# Nanobody replacements against archaeal ribosomal protein S9

The target was the 30S ribosomal protein S9 from Archaea.

Target sequence: MILTKGKRKEAVARAKLVKGNGIIKISGVSVELIKPVEIRELILEPVNFSNITKEIASSSNIYVNVKGGGASGQAQAARNAIAKAIAAAANSDIVRKAYMRYDRTLLIDDVRQVEPKKFLGPKARARFQTSYR

Starting nanobody, numbered sequentially along the chain: EVQLVESGGGLVQAGGSLRLSCAASGSSFSSGPLRWYRQAPGKQRELVASISIDGVALYVDSVKGRFTISRDNAENTLYLQMNSLKPEDTAVYYCWDDKNDSFDDKYWGQGTQVTVSS

Here is the predicted structure of the unmutated complex.
Amino acid sequence: MILTKGKRKEAVARAKLVKGNGIIKISGVSVELIKPVEIRELILEPVNFSNITKEIASSSNIYVNVKGGGASGQAQAARNAIAKAIAAAANSDIVRKAYMRYDRTLLIDDVRQVEPKKFLGPKARARFQTSYR
Amino acid sequence: EVQLVESGGGLVQAGGSLRLSCAASGSSFSSGPLRWYRQAPGKQRELVASISIDGVALYVDSVKGRFTISRDNAENTLYLQMNSLKPEDTAVYYCWDDKNDSFDDKYWGQGTQVTVSS
């Protein structure tokens, strides 16, 4: 049994990976029923990443609970938790290295987007100085 | 403000090729993956391919071996080379940058139409 935790801004996902036959559920709902399709595809990216990750997922059941944030943040948190679980199940560095080379946020929590002061500059085009420049 | 502008679509016979381009207006692409999606009439938008800033590409099975995604980081441009086109590739093609935290309709460009005749 593998337990992982993923984060995106305020969203938190906790994944459990056990031996199984390819079931993936997000907060009790089969991933195949998740809408819109772009969200489902994002969550499944670490599963469909390579033949190795597909084989690991197809011999496993992955149960994810998500809380907090919005739908996109929850999808990214779930993606992160699932990627960590699959990488741990791989029993080698091959999957972890491949994930890191493709997108570091698969394995590294992206807990916030610092609101940009932008570089554009804090002054911005704002008519006034904002309170955090 | 960033707008994504797709181009390069057109009408082509089955077996033919097209090269799509995507540029970001107003700022650079993010350092995260860039993606191509497509939407056929009456269907939902579906992922086609993704590419990392380092050039690592992923493809859906239906296009693997026929399509090549690439990016030119110096020119801030994303490409999709489509070879061996089939009528089922007919769709409007959209590019995407993951920096958006939402798939709301307002973040998508107009897309570029690809029509493959038999």
């Amino acid at each position: 049994m593998i337990l992982t935790k993923g984060k995106r801004k305020e969203a938190v996902a906790r994944a459990k990976l056990v031996k199984g036959n390819g079931i993936i559920k997000i907060s009790g709902v089969s991933v195949e029923l998740i809408k819109p399709v772009e969200i489902r595809e994002l969550i499944l990216e670490p599963v469909n990443f390579s033949n190795i990750t597909k084989e690991i997922a197809s011999s496993s059941n992955i149960y994810v609970n998500v809380k907090g944030g919005g739908a996109s943040g929850q999808a990214q948190a779930a993606r992160n938790a699932i990627a960590k679980a699959i990488a741990a199940a791989a029993n080698s560095d091959i999957v972890r290295k491949a994930y890191m080379r493709y997108d570091r946020t698969l394995l590294i929590d992206d807990v916030r987007q610092v609101e940009p002061k932008k570089f554009l500059g804090p002054k911005a085009r704002a008519r006034f100085q904002t309170s955090y420049r | 403000e960033v707008q994504l502008v797709e181009s390069g679509g057109g009408l082509v016979q089955a077996g033919g090729s097209l090269r799509l381009s995507c540029a970001a207006s107003g700022s650079s692409f993010s350092s995260g993956p860039l993606r191509w999606y497509r939407q056929a009439p009456g269907k939902q938008r579906e992922l086609v391919a993704s590419i990392s800033i380092d050039g690592v590409a992923l493809y859906v099975d239906s296009v693997k071996g026929r399509f090549t995604i690439s990016r030119d980081n110096a020119e801030n441009t994303l490409y999709l080379q489509m070879n061996s086109l089939k009528p089922e590739d007919t769709a409007v093609y959209y590019c995407w940058d993951d920096k958006n935290d939402s798939f709301d309709d307002k973040y998508w460009g107009q897309g570029t139409q690809v029509t493959v005749s038999s």

All structures and binding outcomes here are predictions from a modelled interface, and none was measured.

## L58E and F103R

In the starting nanobody, L58 in CDR2 lay against target E45, F49 and Y102, while F103 in CDR3 rested on target E38 and I39. Together, L58E and F103R were predicted to impair binding severely, so the starting design remained the incumbent. The mutant could not be placed reliably on the target. Glutamate at 58 may have spoiled an aromatic contact and repelled target E45, although the replacements were not tested separately.

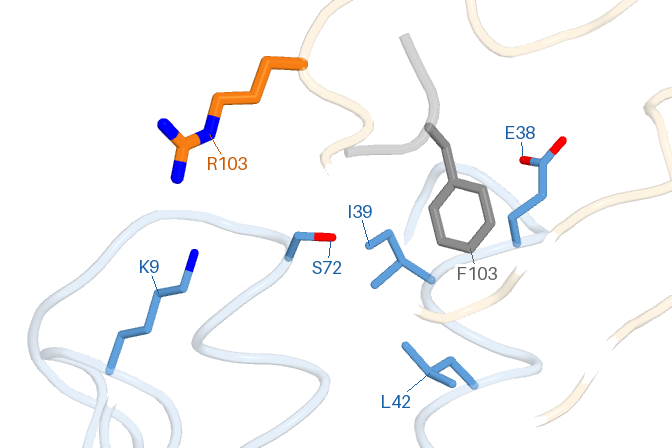
F103R overlaid on the incumbent's pose near target E38, I39 and L42, with the old side chain gray, the new one orange and target residues blue. These views use one predicted model apiece and draw its polar contacts as dashes; a bond that most other predictions lack is treated as absent in the text.

## D54R

This replacement reversed the charge of a CDR2 residue that only grazed target R101. Predicted binding was essentially unchanged, and the incumbent stayed. The new arginine packed against target R101, and binder W108 gained contact with target E38. Any benefit from that packing may have been offset by bringing positive side chains together.

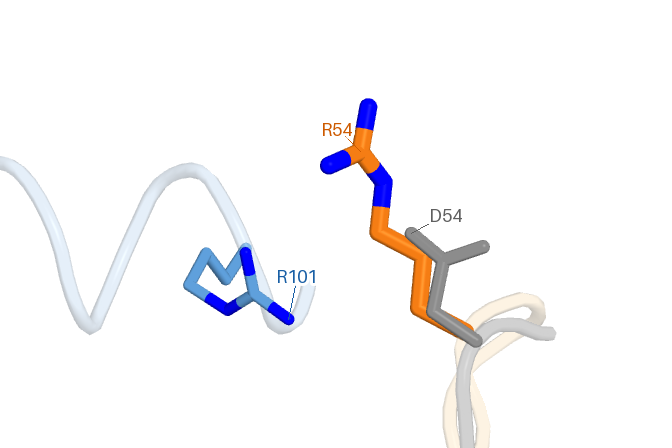
D54R beside target R101.

## P33T and L34M

In CDR1, P33 sat against target Y102 and D103, whereas L34 had no lasting contact with the target. Computed binding went down sharply with P33T and L34M, and both were discarded. T33 still met target Y102 and formed a hydrogen bond to target D103, while M34 stayed out of the interface, so the contacts did not explain the loss. Proline's rigidity or leucine's fit within the fold may have mattered.

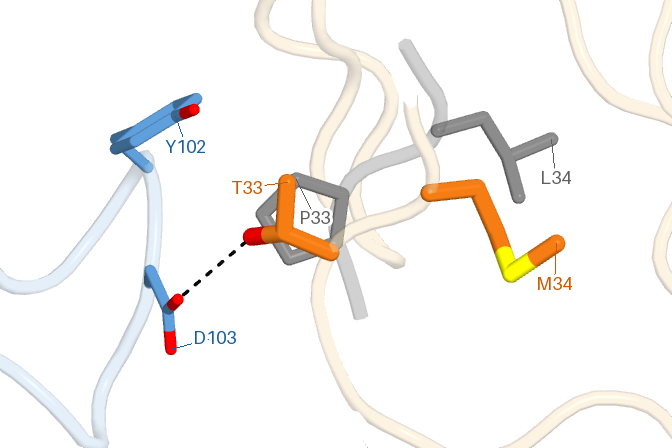
P33T and L34M with target Y102 and D103.

## S52D and L58V

Both of these CDR2 positions touched target Y102, and L58 also reached target E45 and F49. The modelled interaction got much weaker, leaving the incumbent in place. No dependable binding geometry emerged. Aspartate may have been costly to bury beside an aromatic ring, or valine too short to cover the surface that leucine had covered.

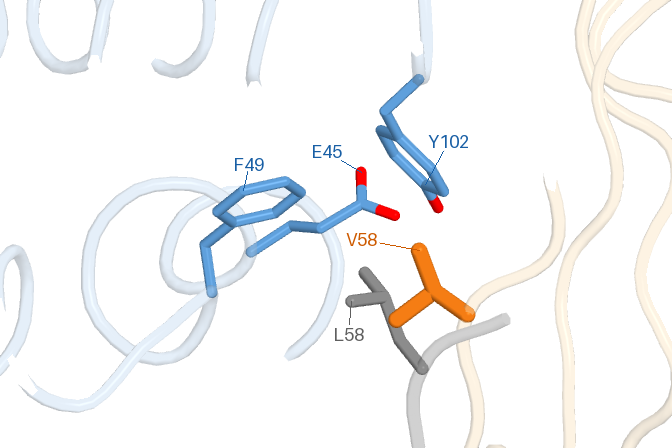
L58V with target E45, F49 and Y102.

## D54E and F103R

This mutant lengthened binder D54, which brushed target R101, and put arginine in place of the F103 ring that lay on target E38 and I39. Predicted binding was improved, and the mutant became the incumbent. E54 still only brushed target R101 and R103 found no steady partner, so the contacts offered no clear reason. The result did suggest that L58E had been the harmful half of the earlier pairing with F103R.

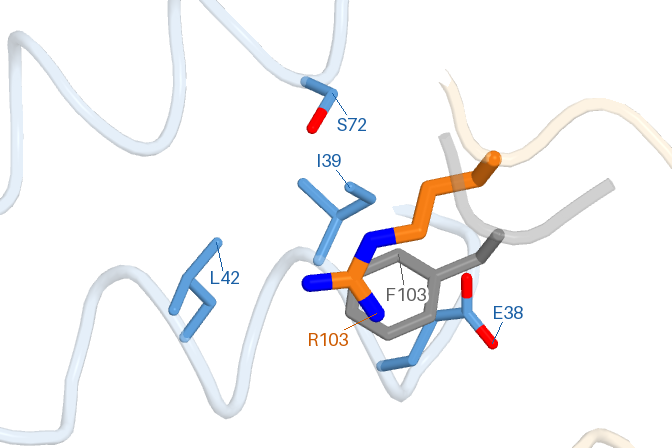
F103R with target E38, I39, L42 and S72.

## P33Y

Tyrosine was introduced where the CDR1 proline met target Y102 and D103. The replacement was predicted to weaken binding greatly and was dropped. The nanobody's position became uncertain, possibly because a large ring did not fit the site or because the loop needed proline's constrained backbone.

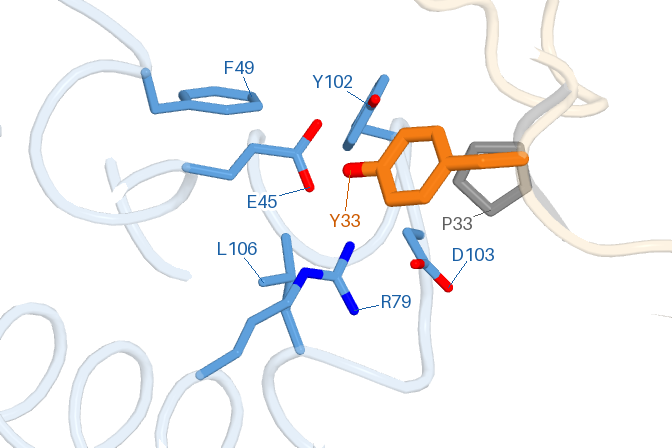
P33Y overlaid on the incumbent's pose among target E45, F49, R79, Y102 and D103.

## K99E and R103D

These replacements turned two basic CDR3 residues acidic. K99 had lightly touched target Q113, and R103 had no persistent contact. Computed binding went up, and both were carried forward alongside E54.

The nanobody shifted, with E99 forming a salt bridge to target R8 and binder D103 just reaching target A71. Framework Y37 and R45 now packed against target V37, and binder W96 against target E38, while binder R45 lost its salt bridge to target E38. A more negative loop probably suited the basic target surface around R8, but neither replacement could be credited alone.

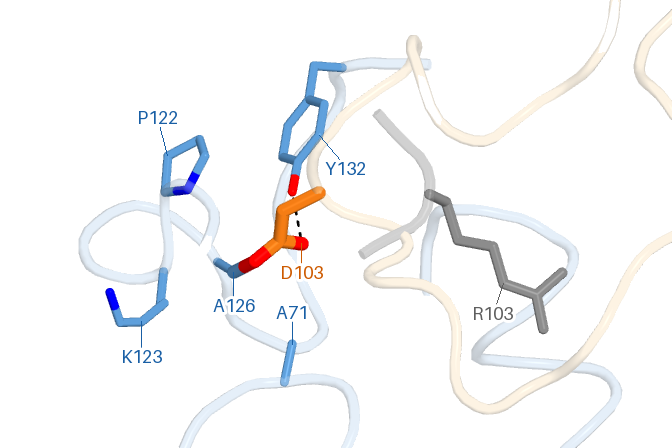
R103D near target A71, K123 and A126, with the old binder overlaid on the new pose.

## E99D

Binder E99, the CDR3 partner of target R8, was shortened by one methylene group. The modelled interaction got stronger, making this mutant the incumbent. D99 itself held no steady contact, but the pose moved again. Binder N100 gained a backbone hydrogen bond to target R8, and binder D101 formed a salt bridge with target R112 while approaching the like-charged target D110. The benefit therefore seemed indirect, with the shorter acid keeping the charge and letting the loop settle differently.

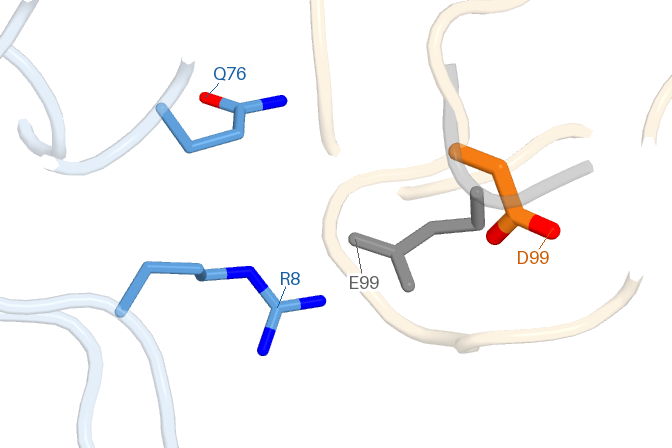
E99D with target R8 and Q76.

## S50K

The small CDR2 residue S50, in slight contact with target E45 and Y102, became lysine. Predicted binding was greatly reduced, and serine was retained. No trustworthy arrangement of the complex was found. Although lysine could in principle have paired with target E45, there was probably too little room for it, and binder R35 already engaged that acid.

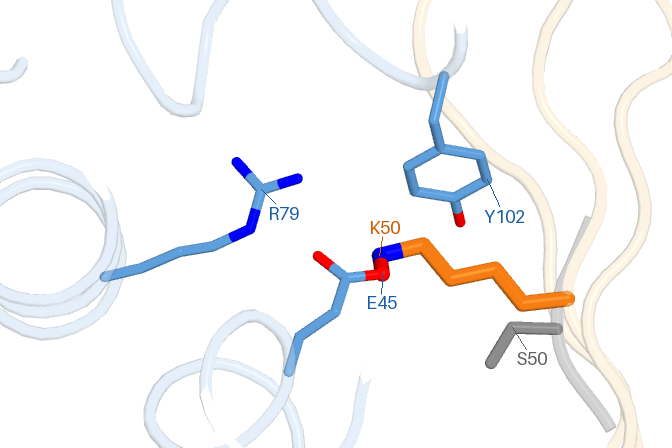
S50K with target E45, R79 and Y102.

## S28G and E54I

S28 in CDR1 skimmed target A126 and R127, and E54 in CDR2 skimmed target R101. The pair of replacements was predicted to impair binding heavily and was not kept. G28 lost contact, while I54 packed against target R101. In the altered pose, binder D99 paired with target R8, but binder Y37 left target E41 and binder N100 lost its bond to target R8. Either a looser CDR1 or a branched hydrophobic residue at 54 could have caused the movement.

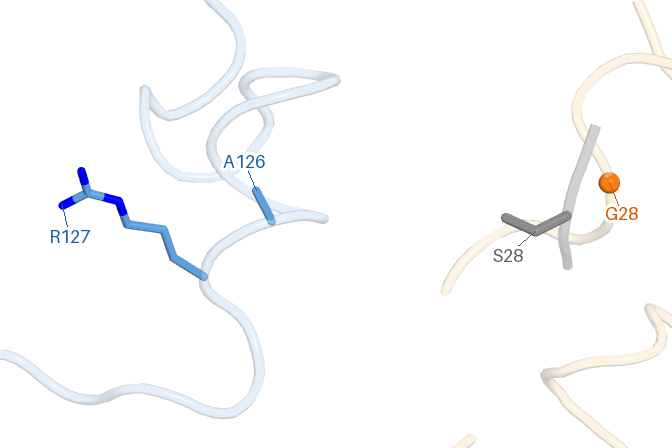
S28G beside target A126 and R127.

## E54R and D101Q

Binder E54 made only glancing contact with target R101, while binder D101 paired with target R112 close to target D110. With E54R and D101Q, computed binding stayed about level, and the incumbent was retained.

R54 grazed target M100 and R101, and Q101 had no stable partner. As the pose shifted, binder D99 formed a hydrogen bond to target Q76, binder D103 moved from target K117 to target G70 and A71, and binder N100 let go of target R8. CDR3 seemed able to trade one set of polar contacts for another.

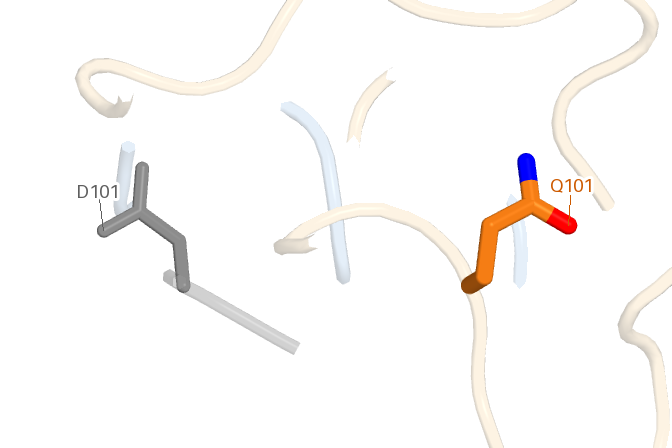
D101Q with the old binder overlaid on the new pose and no target residue near enough to draw.

## L58E and N100L

In the incumbent, L58 covered target F49 and Y102, and N100 in CDR3 made a backbone hydrogen bond to target R8. The modelled interaction became far weaker after both were replaced, so the mutant was set aside. Its placement was too uncertain to assign contacts. This echoed the earlier L58E mutant and suggested that charge was unwelcome on the aromatic patch, though N100L may have contributed.

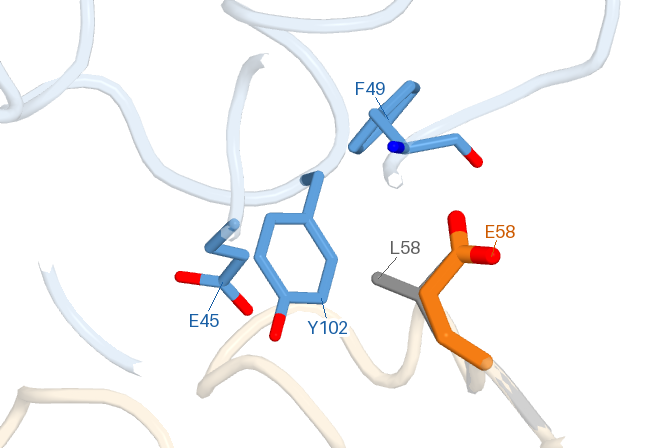
L58E overlaid on the incumbent's pose near target E45, F49 and Y102.

## S27G and D98L

S27 in CDR1 had a hydrogen bond to target R127, and D98 in CDR3 rested on target L42. Computed binding fell steeply for this mutant, and the incumbent stood. G27 lost the bond, while L98 touched target L42 and Q76. Binder S50 gained a hydrogen bond to target Y102, but the shifted pose pulled framework Y37 off target V37 and E41, and framework R45 off target V37. The new contacts apparently did not make up for those lost.

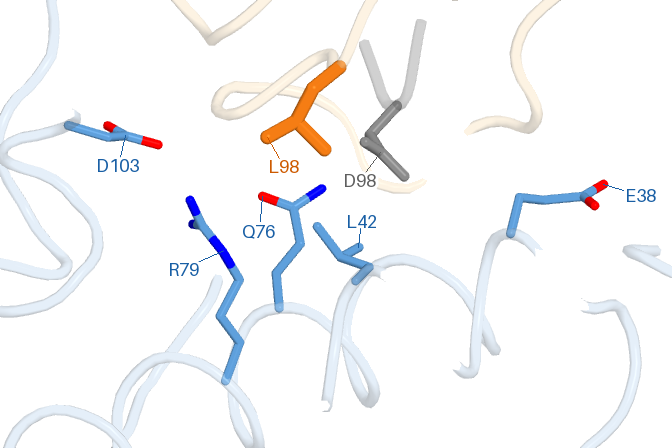
D98L with target E38, L42, Q76 and R79.

## R35E and D98Y

R35 in CDR1 formed a salt bridge with target E45 despite lying near target R79, and binder D98 contacted target L42. Replacing them with glutamate and tyrosine was predicted to weaken binding drastically, and neither was adopted. The complex could not be modelled with confidence. R35E probably turned attraction to target E45 into repulsion, and the tyrosine may have added crowding.

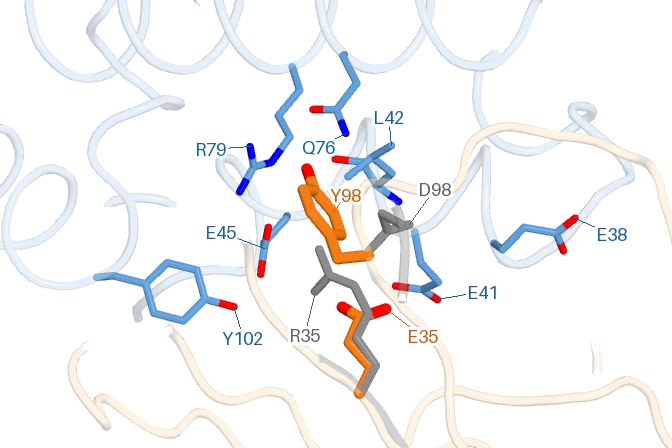
R35E and D98Y overlaid on the incumbent's pose near target L42, E45, Q76 and R79.

## P33V and V56I

Binder P33 lay against target Y102 and D103, and V56 in CDR2 against target R101 and Y102. Predicted binding was reduced, so the incumbent was kept. Both new side chains retained those partners, but the pose changed. Binder D99 paired with target R8 and binder S102 met target E38 and I39, while binder Y37 lost target E41 and binder N100 lost its bond to target R8. Small changes of shape around target Y102 may have repositioned the whole nanobody.

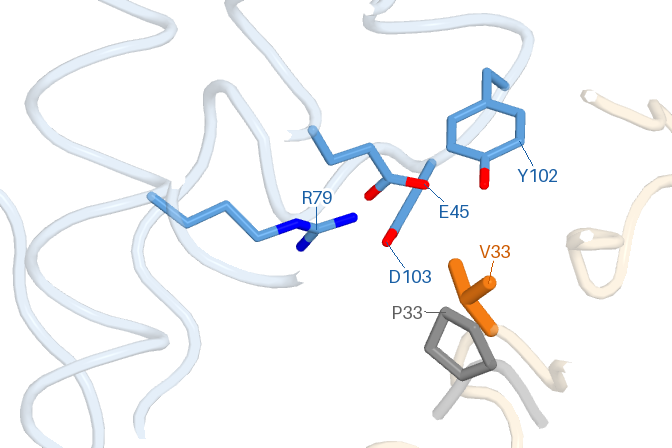
P33V with target E45, R79, Y102 and D103.

## S31I and L58Y

This mutant enlarged S31 in CDR1, which had no regular target contact, and binder L58, which sat on target F49 and Y102. Computed binding dropped a long way, and the mutant was rejected. It had no well-defined position on the target. Tyrosine may have been too bulky or polar for the leucine site, although an effect of S31I could not be excluded.

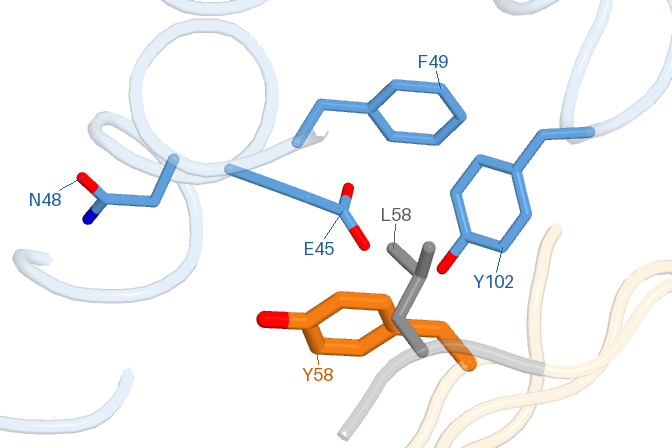
L58Y with target E45, N48, F49 and Y102.

## S52T and I53M

In CDR2, S52 both touched target Y102 and formed a hydrogen bond to its backbone, while I53 scarcely reached target S131. The replacements were predicted to impair binding strongly and were not carried forward. No reliable contacts could be read from the model. Threonine kept a hydroxyl, but its extra methyl may have disturbed a close fit, and the role of I53M remained unresolved.

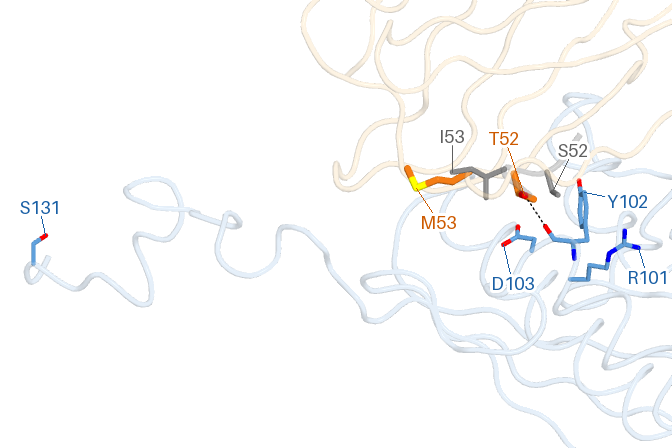
S52T and I53M with target R101, Y102, D103 and S131.

## S27N and D103F

Binder S27 was hydrogen-bonded to target R127, and binder D103 lay against target K117. With asparagine at 27 and the original phenylalanine at 103, the modelled interaction got much weaker, and the incumbent remained.

N27 made no lasting contact, and F103 returned to target E38 and I39. In the shifted pose, binder D101 paired with target K9, but binder Y37 parted from target E41 and binder N100 lost its bond to target R8. The missing serine bond, a redirected CDR3 or both could have been responsible.

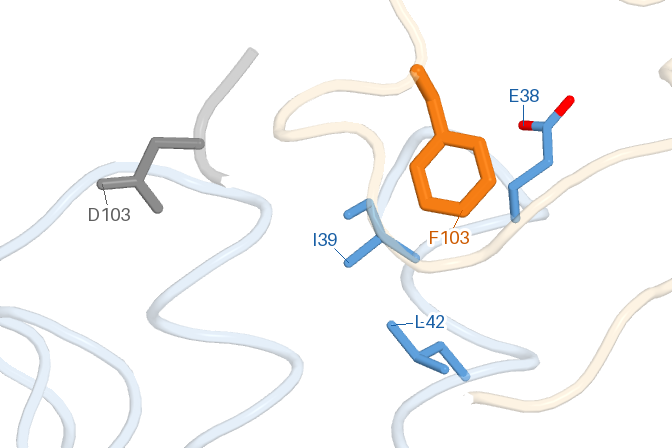
D103F near target E38, I39 and L42, with the old binder overlaid on the new pose.

## The final design and what the target favored

The best design was the incumbent established by E99D. It differed from the start by D54E, K99D and F103D, and had much stronger predicted binding and a confidently modelled interface.

Final sequence: EVQLVESGGGLVQAGGSLRLSCAASGSSFSSGPLRWYRQAPGKQRELVASISIEGVALYVDSVKGRFTISRDNAENTLYLQMNSLKPEDTAVYYCWDDDNDSDDDKYWGQGTQVTVSS

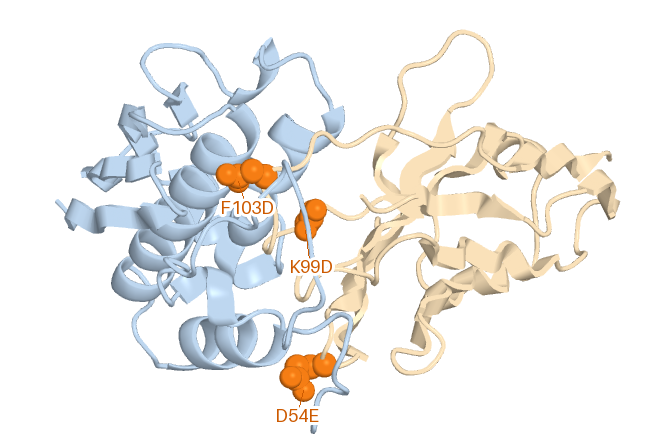
The final complex, with the target pale blue, the binder pale orange and the side chains that differ from the start as orange spheres.

The predictions favored a close fit around target Y102 and F49. On the binder, that meant proline at 33, small serines at 50 and 52, and aliphatic V56 and L58. Every mutant that altered this group had reduced predicted binding, though only P33Y and S50K were tested alone. The favored design also kept binder R35 paired with target E45, binder S27 bonded to target R127, and binder D98 against target L42. Binder Y37, R45, L47, W96 and W108 covered the target helix at V37, E38 and E41, and loss of the contact between binder Y37 and target E41 repeatedly accompanied weaker computed binding.

In CDR3, the predictions favored short acidic side chains at 99 and 103, in a loop facing target R8, R112 and K117. Binder position 54 tolerated either charge. They argued against adding bulk or charge around target Y102, and against gaining local hydrophobic packing at the expense of the framework and CDR1 contacts.